# Mutations in an antibody Fv against a DUF3783 domain-containing protein

The target is a DUF3783 domain-containing protein from Coprothermobacter; the sequence may be one domain of it: MVASERFLLFHGFTEEELHVLIKTCKTLFPDKDLVFAVTTETNMQWKVSELIEEVLKEHEYMKQQKGV

The starting binder is an antibody Fv, a paired VH and VL, with residues numbered sequentially along each chain: VH: EVQLVESGAEVKKPGASVKVSCKASGYTSKGDLIHWVRQAPGQRLEWMGWINIGKDIKKYSQKFQDRVTITRDTSASTAYMELSSLRSEDTAIYYCARSHDYWLFKYSDNGGGYSVYWGQGTLVTVSS VL: QSALTQPASVSGSPGQSITISCTGTSSNIGGYNYVSWFQQHPGKAPKLMLYDVSKRASGVSSRFSGSKSGNTASLTISGLQAEDEADYYCSSYEGDTNMVFGGGTKLTVL

The two are predicted to dock like this:
Amino acid sequence: MVASERFLLFHGFTEEELHVLIKTCKTLFPDKDLVFAVTTETNMQWKVSELIEEVLKEHEYMKQQKGV
Amino acid sequence: EVQLVESGAEVKKPGASVKVSCKASGYTSKGDLIHWVRQAPGQRLEWMGWINIGKDIKKYSQKFQDRVTITRDTSASTAYMELSSLRSEDTAIYYCARSHDYWLFKYSDNGGGYSVYWGQGTLVTVSS
Amino acid sequence: QSALTQPASVSGSPGQSITISCTGTSSNIGGYNYVSWFQQHPGKAPKLMLYDVSKRASGVSSRFSGSKSGNTASLTISGLQAEDEADYYCSSYEGDTNMVFGGGTKLTVL
């Protein structure tokens, strides 16, 4: 089953590298709902399934706040 | 919207402990952090520590780590800060503040939805 | 000691621009782009104005801008208005998500 969102989790990249990566992904997939996240001290302690669920839930909440 | 409501003001004697509560209402994420920050009269804001709402993951400032305990009750959407061995210098307003973890909002291009919501503050007075 | 250094006070006239500095170390401001600025009016909780050095929080006027050079972050308020009179605090993360704060700057609008 293909999800409606495309989730990308980055680990160990610099901010400069992340900006380039994010811009490139958006150029390649302009019609996809791309969700970007990075590892943090706290989220690395989550199960992958929990992390994806929470990030996607927050992504959807933020979309509704912005009217998108 | 998110609102943070703290417990009421307290008057304590030196050597006692105080426990301040911070209840969140509205949307919350398990990835969110609750910070505890205090402000003595006429002084700067002073960070005490944080706790992750979804997991019992916490960090304390080095200054307070021997006297502060931060806990949470996820079912009640409530965080607690307990400060022990109180001294007159601990007289301050104690704030809780909710922030998102940096995992999504930092790299969003949708206009940044980052927000920090503050409680109203709890005055704790330590006097003999 | 991880305190960030801010001037104790600054002042400006309505319509002018002012800048508040926040100086740290390579362990915080110099090493990371996690600088935030808070506005606090008397008797009120602090309000987030800027985050990640230069990004404005939701609903914050474009008159507020932020920048960083080396170990020093700056908050600039253009077109000063009476309601801008408040205390301003910078903060940064240091290492493993510890927050450190500046000593605060009282802004007076003359």

The structures are modelled and the effect of each mutation is judged from computed interface scores, not from any experiment, so whether any of these designs really binds is unknown.

1. The first variant carries four VH mutations: Tyr27→Ser in CDR-H1, and His100→Glu, Leu104→Gln and Tyr107→Trp in CDR-H3. In the starting design Tyr27 packs against target Tyr61, His100 hydrogen-bonds to target Glu58, Leu104 sits on target Val55, and Tyr107 covers target Leu18, Ile22 and Val38. The variant comes out behind in the prediction, and the starting design remains the incumbent. The model settles on no trustworthy placement, so new contacts cannot be read. One likely contributor is charge, since Glu100 would put a second acid where His100 met Glu58.

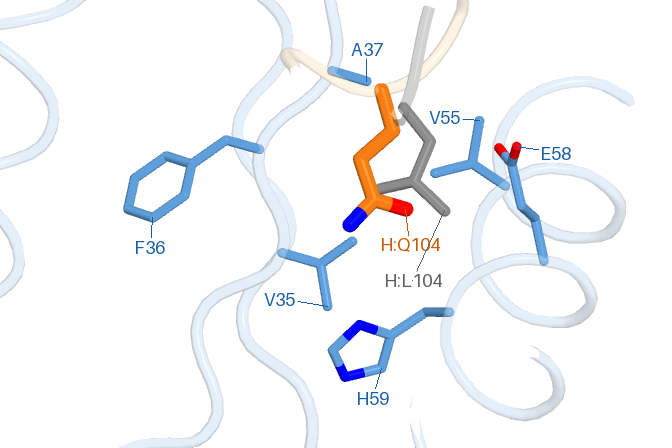
Close-up of VH Leu104→Gln with target residues including Val55, Glu58 and His59; the old side chain is gray, the new one orange and the target blue. These views use one predicted model apiece and draw its polar contacts as dashes; the text follows the consensus of the predictions, so the two can differ.

2. Two VH mutations in CDR-H3 come next, Trp103→Phe and Tyr107→Trp. Trp103 pairs backbone to backbone with target Val38, on a strand, and packs on target Thr40; Tyr107 lies on Leu18, Ile22 and Val38. The prediction puts this variant level with the incumbent, which stays. Phe103 keeps the backbone pairing and touches Val38 and Thr40, while Trp107 spreads over Glu15, Leu18, His19, Ile22, Phe36 and Val38. Both swaps keep an aromatic ring, which probably explains why so little changes; the wider contact of Trp107 brings no visible gain.

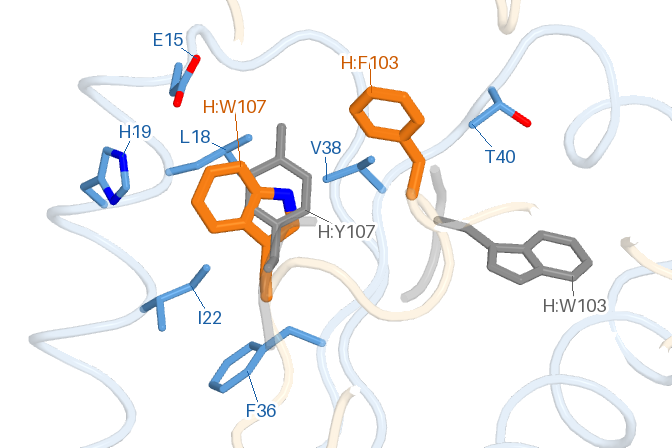
Close-up of VH Tyr107→Trp and Trp103→Phe with target residues including Leu18, Ile22, Phe36 and Val38.

3. This variant combines VH Gly31→Ser in CDR-H1, Gly54→Asp in CDR-H2, and Leu104→Tyr and Tyr107→Asn in CDR-H3. Gly31 only grazes target Trp46 and Gly54 has no lasting contact, whereas Leu104 packs on Val55 and Tyr107 on Leu18, Ile22 and Val38. It is expected to hurt binding, and the incumbent is kept. Again there is no reliable pose to inspect. A reasonable inference is that small, polar Asn107 suits the greasy patch of Leu18, Ile22 and Val38 poorly, though the other three mutations may share the blame.

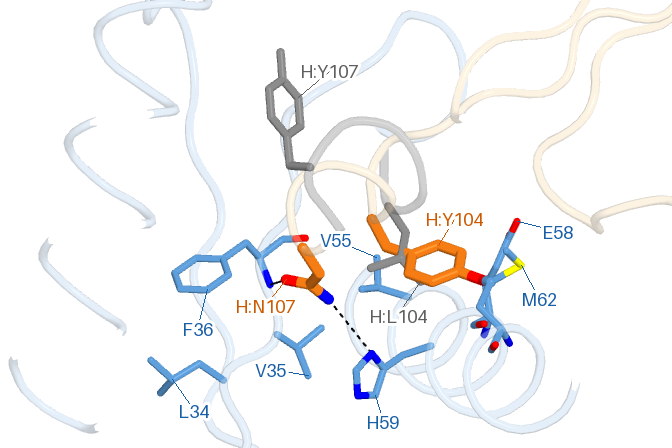
Close-up of VH Leu104→Tyr and Tyr107→Asn with target residues including Val35, Phe36, Val55 and His59.

4. Here VH Trp103→Ala in CDR-H3 is paired with VL Asn33→Ser in CDR-L1. Trp103 still has its backbone pairing with Val38 and its packing on Thr40, and VL Asn33 hydrogen-bonds to and packs on target Glu15. The computed result is a draw, so the incumbent stands. Ala103 makes only faint contact with Val38 and Thr40, while Ser33 still hydrogen-bonds to Glu15, now through its backbone as well. The large indole at 103 therefore seems to contribute little, perhaps because it rests on only a small part of the target.

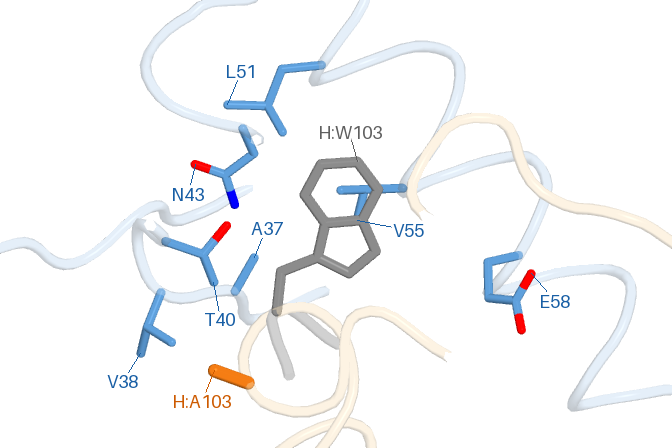
Close-up of VH Trp103→Ala with target residues including Val38, Thr40, Asn43 and Val55.

5. Position 103 changes again, VH Trp103→Gly, together with VH Phe105→Tyr, also in CDR-H3. Trp103 has the contacts already described; Phe105 has no steady contact with the target. This variant comes out ahead in the prediction and becomes the incumbent. Gly103 retains the backbone pairing with Val38, and Tyr105 now packs on Val35, Glu58, His59 and Met62 and hydrogen-bonds to His59. VH Asp101 gains contact with target Asn43, while VH Lys59 loses its salt bridge with target Glu41. The new ring contacts at 105 are a plausible source of the gain, but the two mutations are not separated.

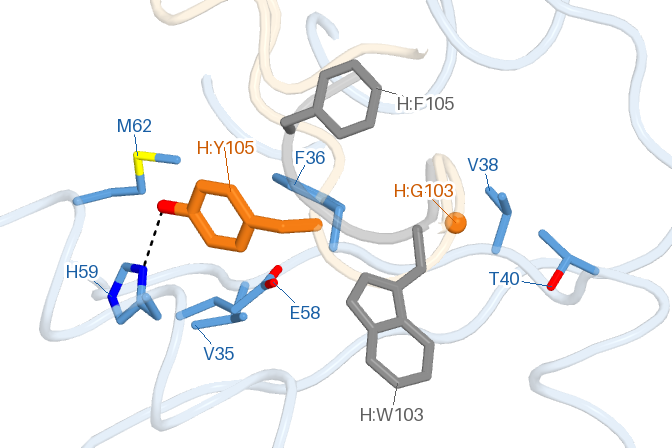
Close-up of VH Trp103→Gly and Phe105→Tyr with target residues including Val35, Val38, His59 and Met62.

6. The next variant has VH Lys55→Arg in CDR-H2, VL Ala57→Pro in CDR-L2 and VL Asp96→Ser in CDR-L3. Lys55 packs on Trp46 and forms a salt bridge with target Glu50; VL Ala57 has no steady contact, and VL Asp96 merely brushes Glu41. The model places it behind, and the incumbent is retained. No dependable pose emerges, and the old contacts do not explain the setback: Arg keeps the positive charge, and the two VL residues were contributing little.

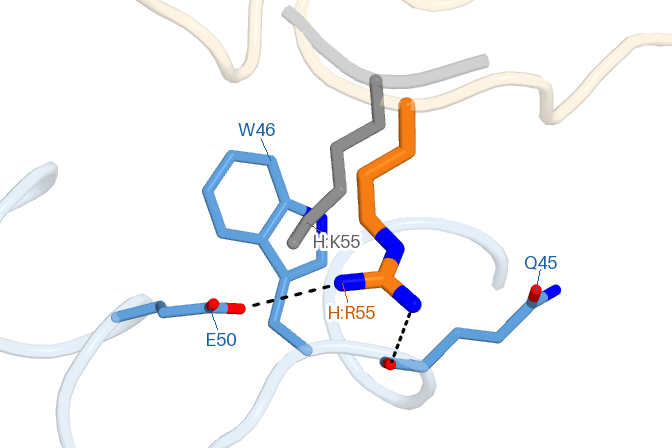
Close-up of VH Lys55→Arg with target Gln45, Trp46 and Glu50.

7. Two CDR-H3 mutations follow, VH Asp101→Ile and VH Tyr105→Phe. Asp101 hydrogen-bonds to and packs on Thr40 and Asn43, and Tyr105 has the Val35, Glu58, His59 and Met62 contacts plus the hydrogen bond to His59. The variant is predicted to bind less well than the incumbent, which carries on. The pose is not trustworthy. Ile cannot replace the hydrogen bonds of the Asp side chain, a likely cost beside polar Thr40 and Asn43, but the change at 105 is mixed in.

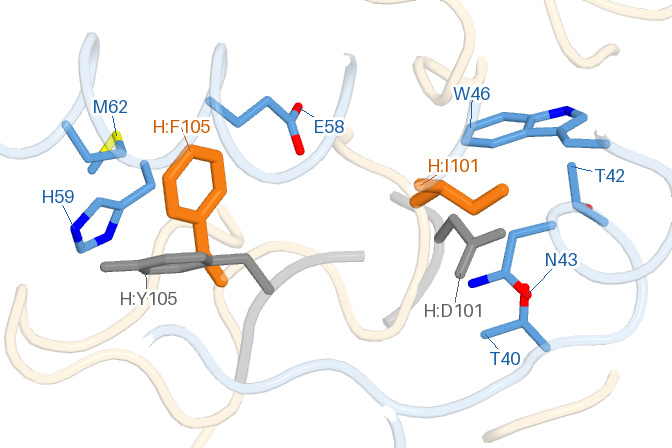
Close-up of VH Tyr105→Phe and Asp101→Ile with target residues including Thr40, Asn43, His59 and Met62.

8. VH Tyr105→Phe returns, this time with VH Asp109→Glu. Tyr105 is as before, and Asp109 only grazes target Lys66. The prediction finds no real difference, and the incumbent stays. Phe105 is left packing on Glu58 alone, and Glu109 skims Lys26 and Lys66. Losing the hydroxyl and its bond to His59 thus appears tolerable, unless Glu109 quietly compensates.

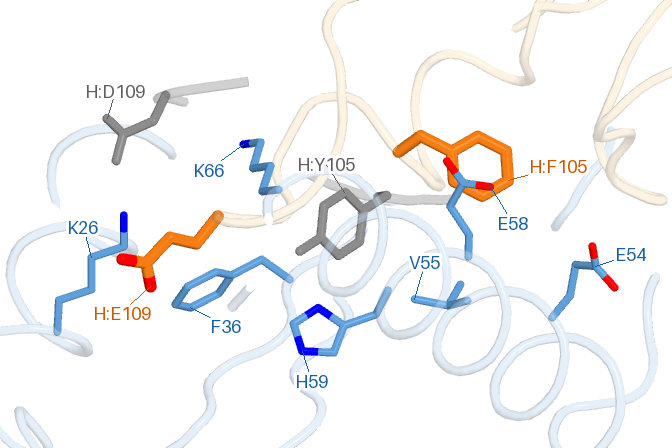
Close-up of VH Tyr105→Phe and Asp109→Glu with target residues including Lys26, Glu58, His59 and Lys66.

9. Three VH mutations are made together: Lys55→Arg in CDR-H2, and Tyr102→Ser and Gly113→Tyr in CDR-H3. Lys55 packs on Trp46 and bridges to Glu50, Tyr102 packs on Val38 and Thr40, and Gly113 has no steady contact. The variant comes out ahead in the prediction and is the new incumbent. The binder shifts on the target. Arg55 keeps both of its predecessor's contacts, Ser102 hydrogen-bonds to Glu58 and, through its backbone, to Asn43, and Tyr113 packs on Met62. Swapping a bulky ring for small Ser at 102 may make room for the shift, though the gain belongs to the set.

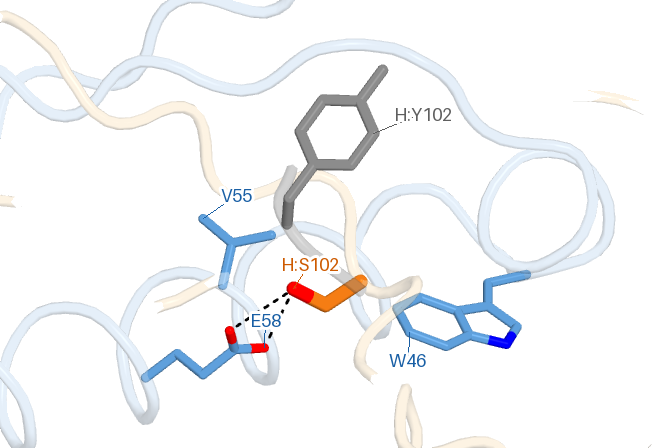
Close-up of VH Tyr102→Ser with target Trp46, Val55 and Glu58, the old binder laid onto the new pose.

10. This variant joins VH Gly103→Arg and Leu104→Phe in CDR-H3 to VL Asp96→Asn in CDR-L3. Gly103 pairs backbone to backbone with Val38, Leu104 packs on Val55, Glu58 and His59, and VL Asp96 sits near like-charged Glu41. It is expected to hurt, and the incumbent holds. The pose moves: Arg103 barely meets Val38, Phe104 takes over the backbone pairing but packs only on Val55, and VL Asn96 has no steady contact. The larger side chains at 103 and 104 probably force the loop to resettle.

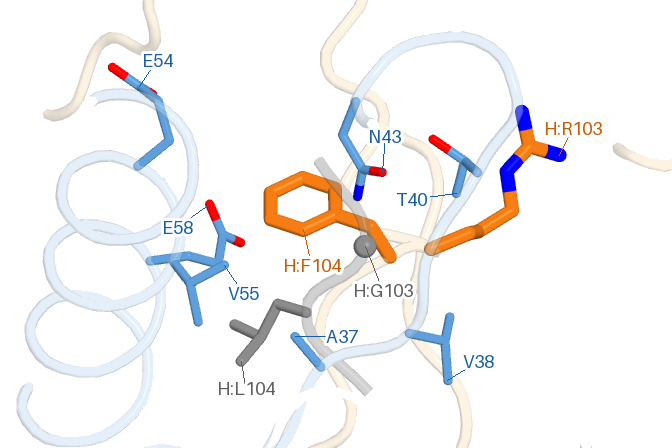
Close-up of VH Leu104→Phe and Gly103→Arg with target residues including Val38, Thr40, Val55 and Glu58.

11. VH Ser29→Leu in CDR-H1 is combined with VH Gly103→Leu in CDR-H3. Ser29 lightly touches target Glu54, and Gly103 has its backbone pairing with Val38. The prediction drops far behind the incumbent, which is unchanged. No pose can be relied on. Bulk at 103, where Gly fits closely against the strand, is a plausible cause; a greasy Leu29 near acidic Glu54 may add to it.

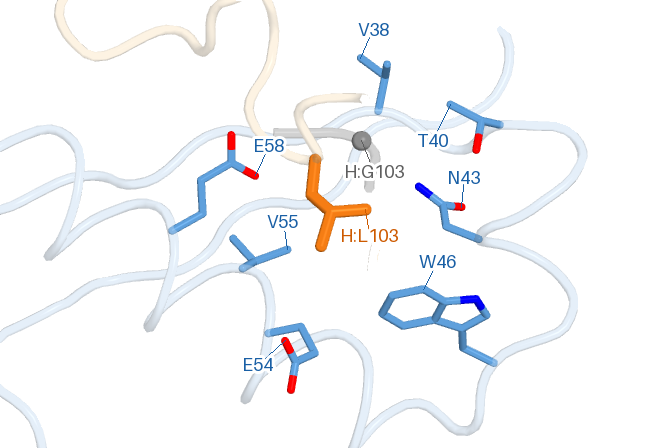
Close-up of VH Gly103→Leu with target residues including Val38, Trp46, Val55 and Glu58.

12. VH Ser99→Val, at the base of CDR-H3, is paired with VL Asn28→Asp in CDR-L1. Neither original residue has a steady contact with the target. The variant comes out ahead in the prediction and takes over as incumbent. The new residues do not touch the target either. Elsewhere, VL Tyr34 and Tyr93 now pack on Glu41, while VH Lys59 loses its salt bridge to that same residue. These mixed contacts do not clearly explain the gain.

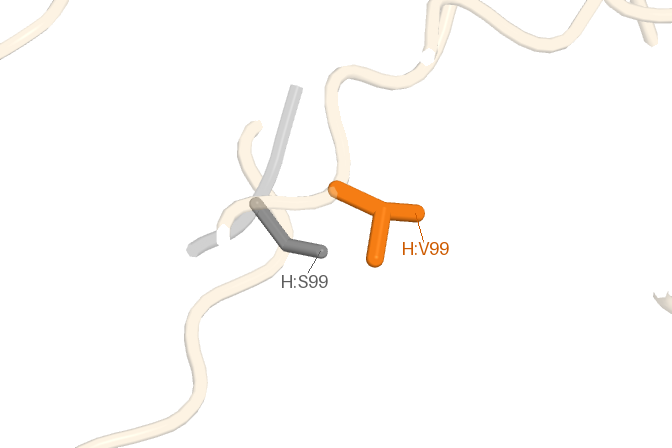
Close-up of VH Ser99→Val, with no target residue close enough to be drawn.

13. The next pair is VH Asp101→Thr in CDR-H3 and VL Tyr34→Leu in CDR-L1. Asp101 now hydrogen-bonds to and packs on both Thr40 and Thr42, despite lying near like-charged Glu41; VL Tyr34 packs on Glu41. The variant is predicted to be far worse, so the incumbent remains. Thr101 only packs on Thr42, and VL Leu34 has no steady contact. The lost hydrogen bonds of Asp101 are the likeliest reason, with some doubt because VL changed too.

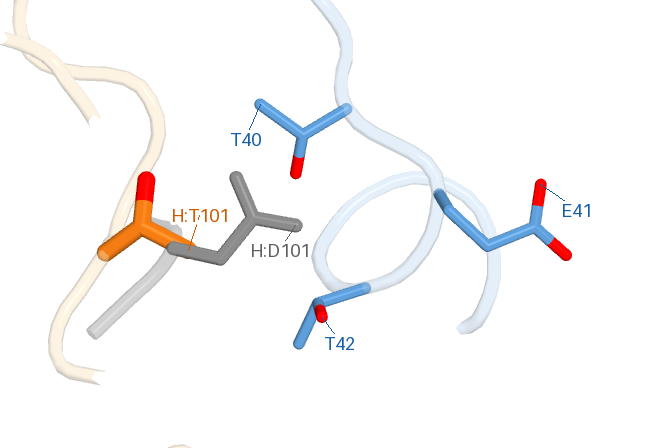
Close-up of VH Asp101→Thr with target Thr40, Glu41 and Thr42.

14. VH Tyr105→Ser and VH Ser108→Glu both fall in CDR-H3. In the shifted pose Tyr105 packs on Leu18, Ile22 and Phe36 and pairs backbone to backbone with Phe36; Ser108 has no steady contact. The computed outcome is a large loss, and the incumbent stays. Ser105 keeps the backbone pairing but packs only on Phe36, while Glu108 just grazes Lys66. Losing the aromatic ring over Leu18 and Ile22 probably accounts for much of the damage.

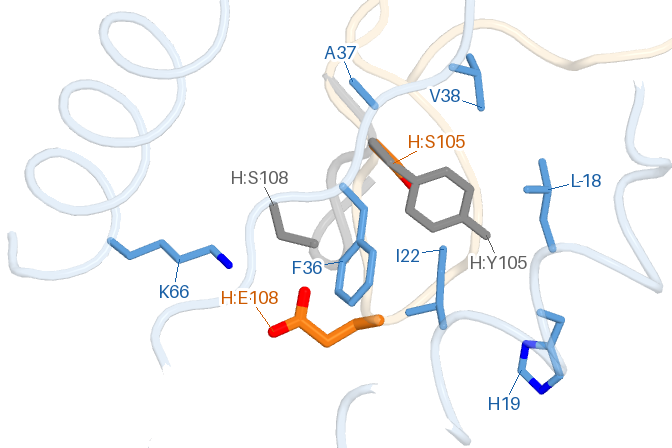
Close-up of VH Tyr105→Ser and Ser108→Glu with target residues including Leu18, Ile22, Phe36 and Lys66.

15. Four mutations arrive together: VH Ile34→Met in CDR-H1, VL Tyr34→Ser in CDR-L1, and VL Asp96→Ser and Met99→Trp in CDR-L3. Only VL Tyr34 has a steady contact, packing on Glu41. The variant comes out ahead in the prediction and becomes the incumbent. None of the four new residues steadily touches the target; instead, VH Ser102 gains packing on Trp46 and VH Tyr105 a hydrogen bond to Glu15. How the mutations bring this about is not evident from the contacts.

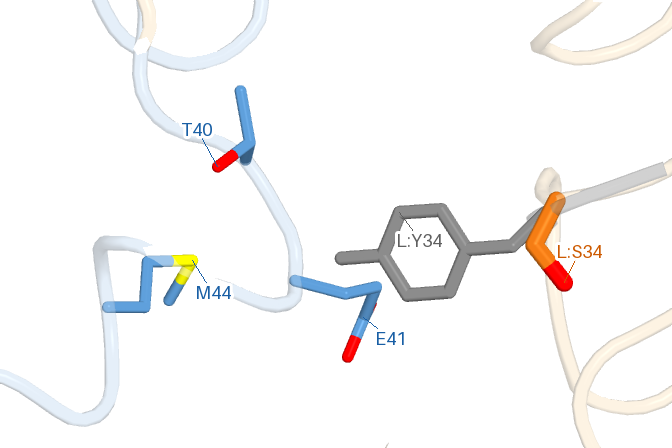
Close-up of VL Tyr34→Ser with target Thr40, Glu41 and Met44.

16. VH Gly31→Glu in CDR-H1 is tried with VH Tyr113→Phe in CDR-H3. Gly31 lightly touches Thr42, Trp46 and Glu54, and Tyr113 packs on Val38 and Thr40. The prediction falls far behind, and the incumbent is kept. Glu31 packs on Trp46 and Glu54 but brings its negative charge close to Glu50 and Glu54, a likely source of repulsion. Phe113 moves to Glu58 and Met62, and VH Lys106 loses its salt bridge with Glu58.

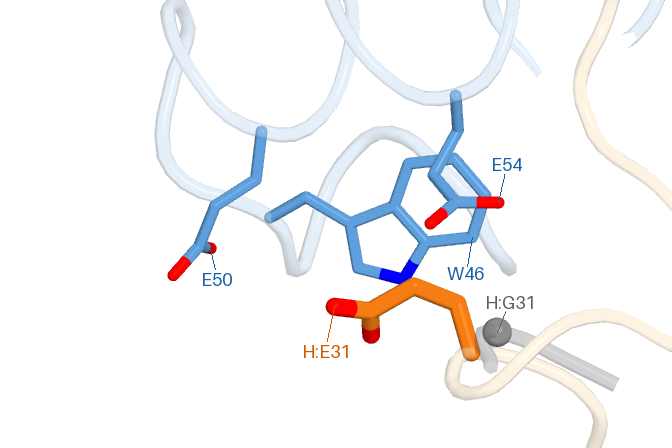
Close-up of VH Gly31→Glu with target Trp46, Glu50 and Glu54.

17. This variant takes four VH mutations: Tyr27→Arg and Ser29→Lys in CDR-H1, and Gly103→Leu and Tyr107→Asn in CDR-H3. Tyr27 packs on Glu58 and Tyr61, Ser29 hydrogen-bonds to Glu54, Gly103 pairs with Val38, and Tyr107 packs on Ile22. It is expected to hurt badly, and the incumbent survives. The binder shifts; Arg27 and Lys29 find no steady contact even with acids nearby, Leu103 packs on Trp46, Glu54 and Val55 instead of pairing with Val38, and Asn107 hydrogen-bonds to Glu15. Bulk at 103 is again a reasonable suspect, but not the only one.

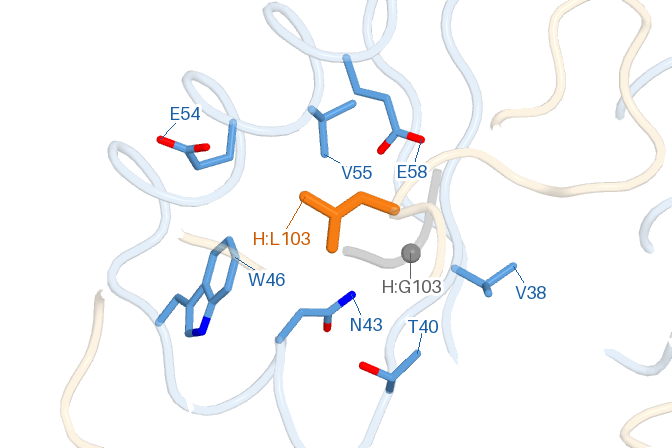
Close-up of VH Gly103→Leu with target residues including Val38, Trp46, Glu54 and Val55.

The best design overall is the variant from paragraph 15, predicted to be far better than the start: VH: EVQLVESGAEVKKPGASVKVSCKASGYTSKGDLMHWVRQAPGQRLEWMGWINIGRDIKKYSQKFQDRVTITRDTSASTAYMELSSLRSEDTAIYYCARVHDSGLYKYSDNGGYYSVYWGQGTLVTVSS VL: QSALTQPASVSGSPGQSITISCTGTSSDIGGYNSVSWFQQHPGKAPKLMLYDVSKRASGVSSRFSGSKSGNTASLTISGLQAEDEADYYCSSYEGSTNWVFGGGTKLTVL

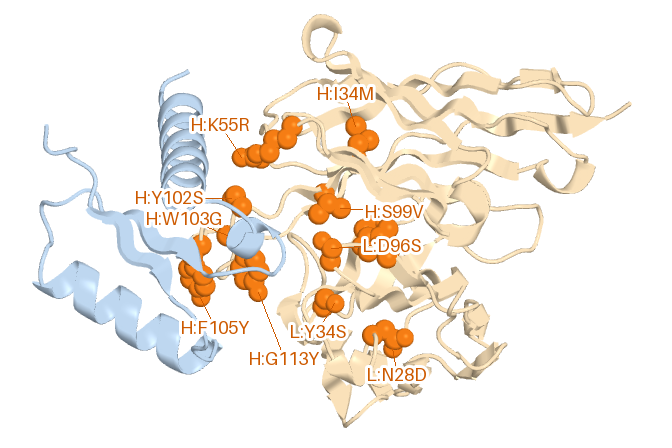
The whole final complex, target pale blue and binder pale orange, with side chains that differ from the start as orange spheres.

What this target wants, as far as the predictions go, is a VH-led interface centred on CDR-H3. They favor Asp at VH 101, hydrogen-bonded to Thr40 and Thr42; Ile and Thr there both fall behind, each alongside another mutation. At VH 103 they favor Gly, which leaves room for backbone pairing with Val38. Phe and Ala are tolerated early on, but Arg and Leu appear only in losing variants. VH 105 calls for an aromatic ring against Leu18, Ile22 and Phe36: Tyr is in the best design, Phe can be neutral, and Ser accompanies a large loss. Tyr107 is best kept, since Asn sits in two losing variants and Trp gives no gain. Leu104, packed near Val55, also looks worth keeping, as Gln, Tyr and Phe all come with losses, though never alone.

Around this core, the target's helix carrying Glu50, Glu54 and Glu58 favors a positive charge at VH 55, where Lys and Arg make the same contacts, and argues against acids such as Glu31. Positive charge is no cure-all: Arg27 and Lys29 find no partners, so Tyr27 and Ser29 are the safer choices. Ser102 and Tyr113 arrive in a winning set, their separate shares unknown. VL plays a lighter part, through Tyr32 and Tyr93 on Glu41 and Lys55 with Glu15. Some gains come with mutations that never touch the target, and the contacts alone do not explain those.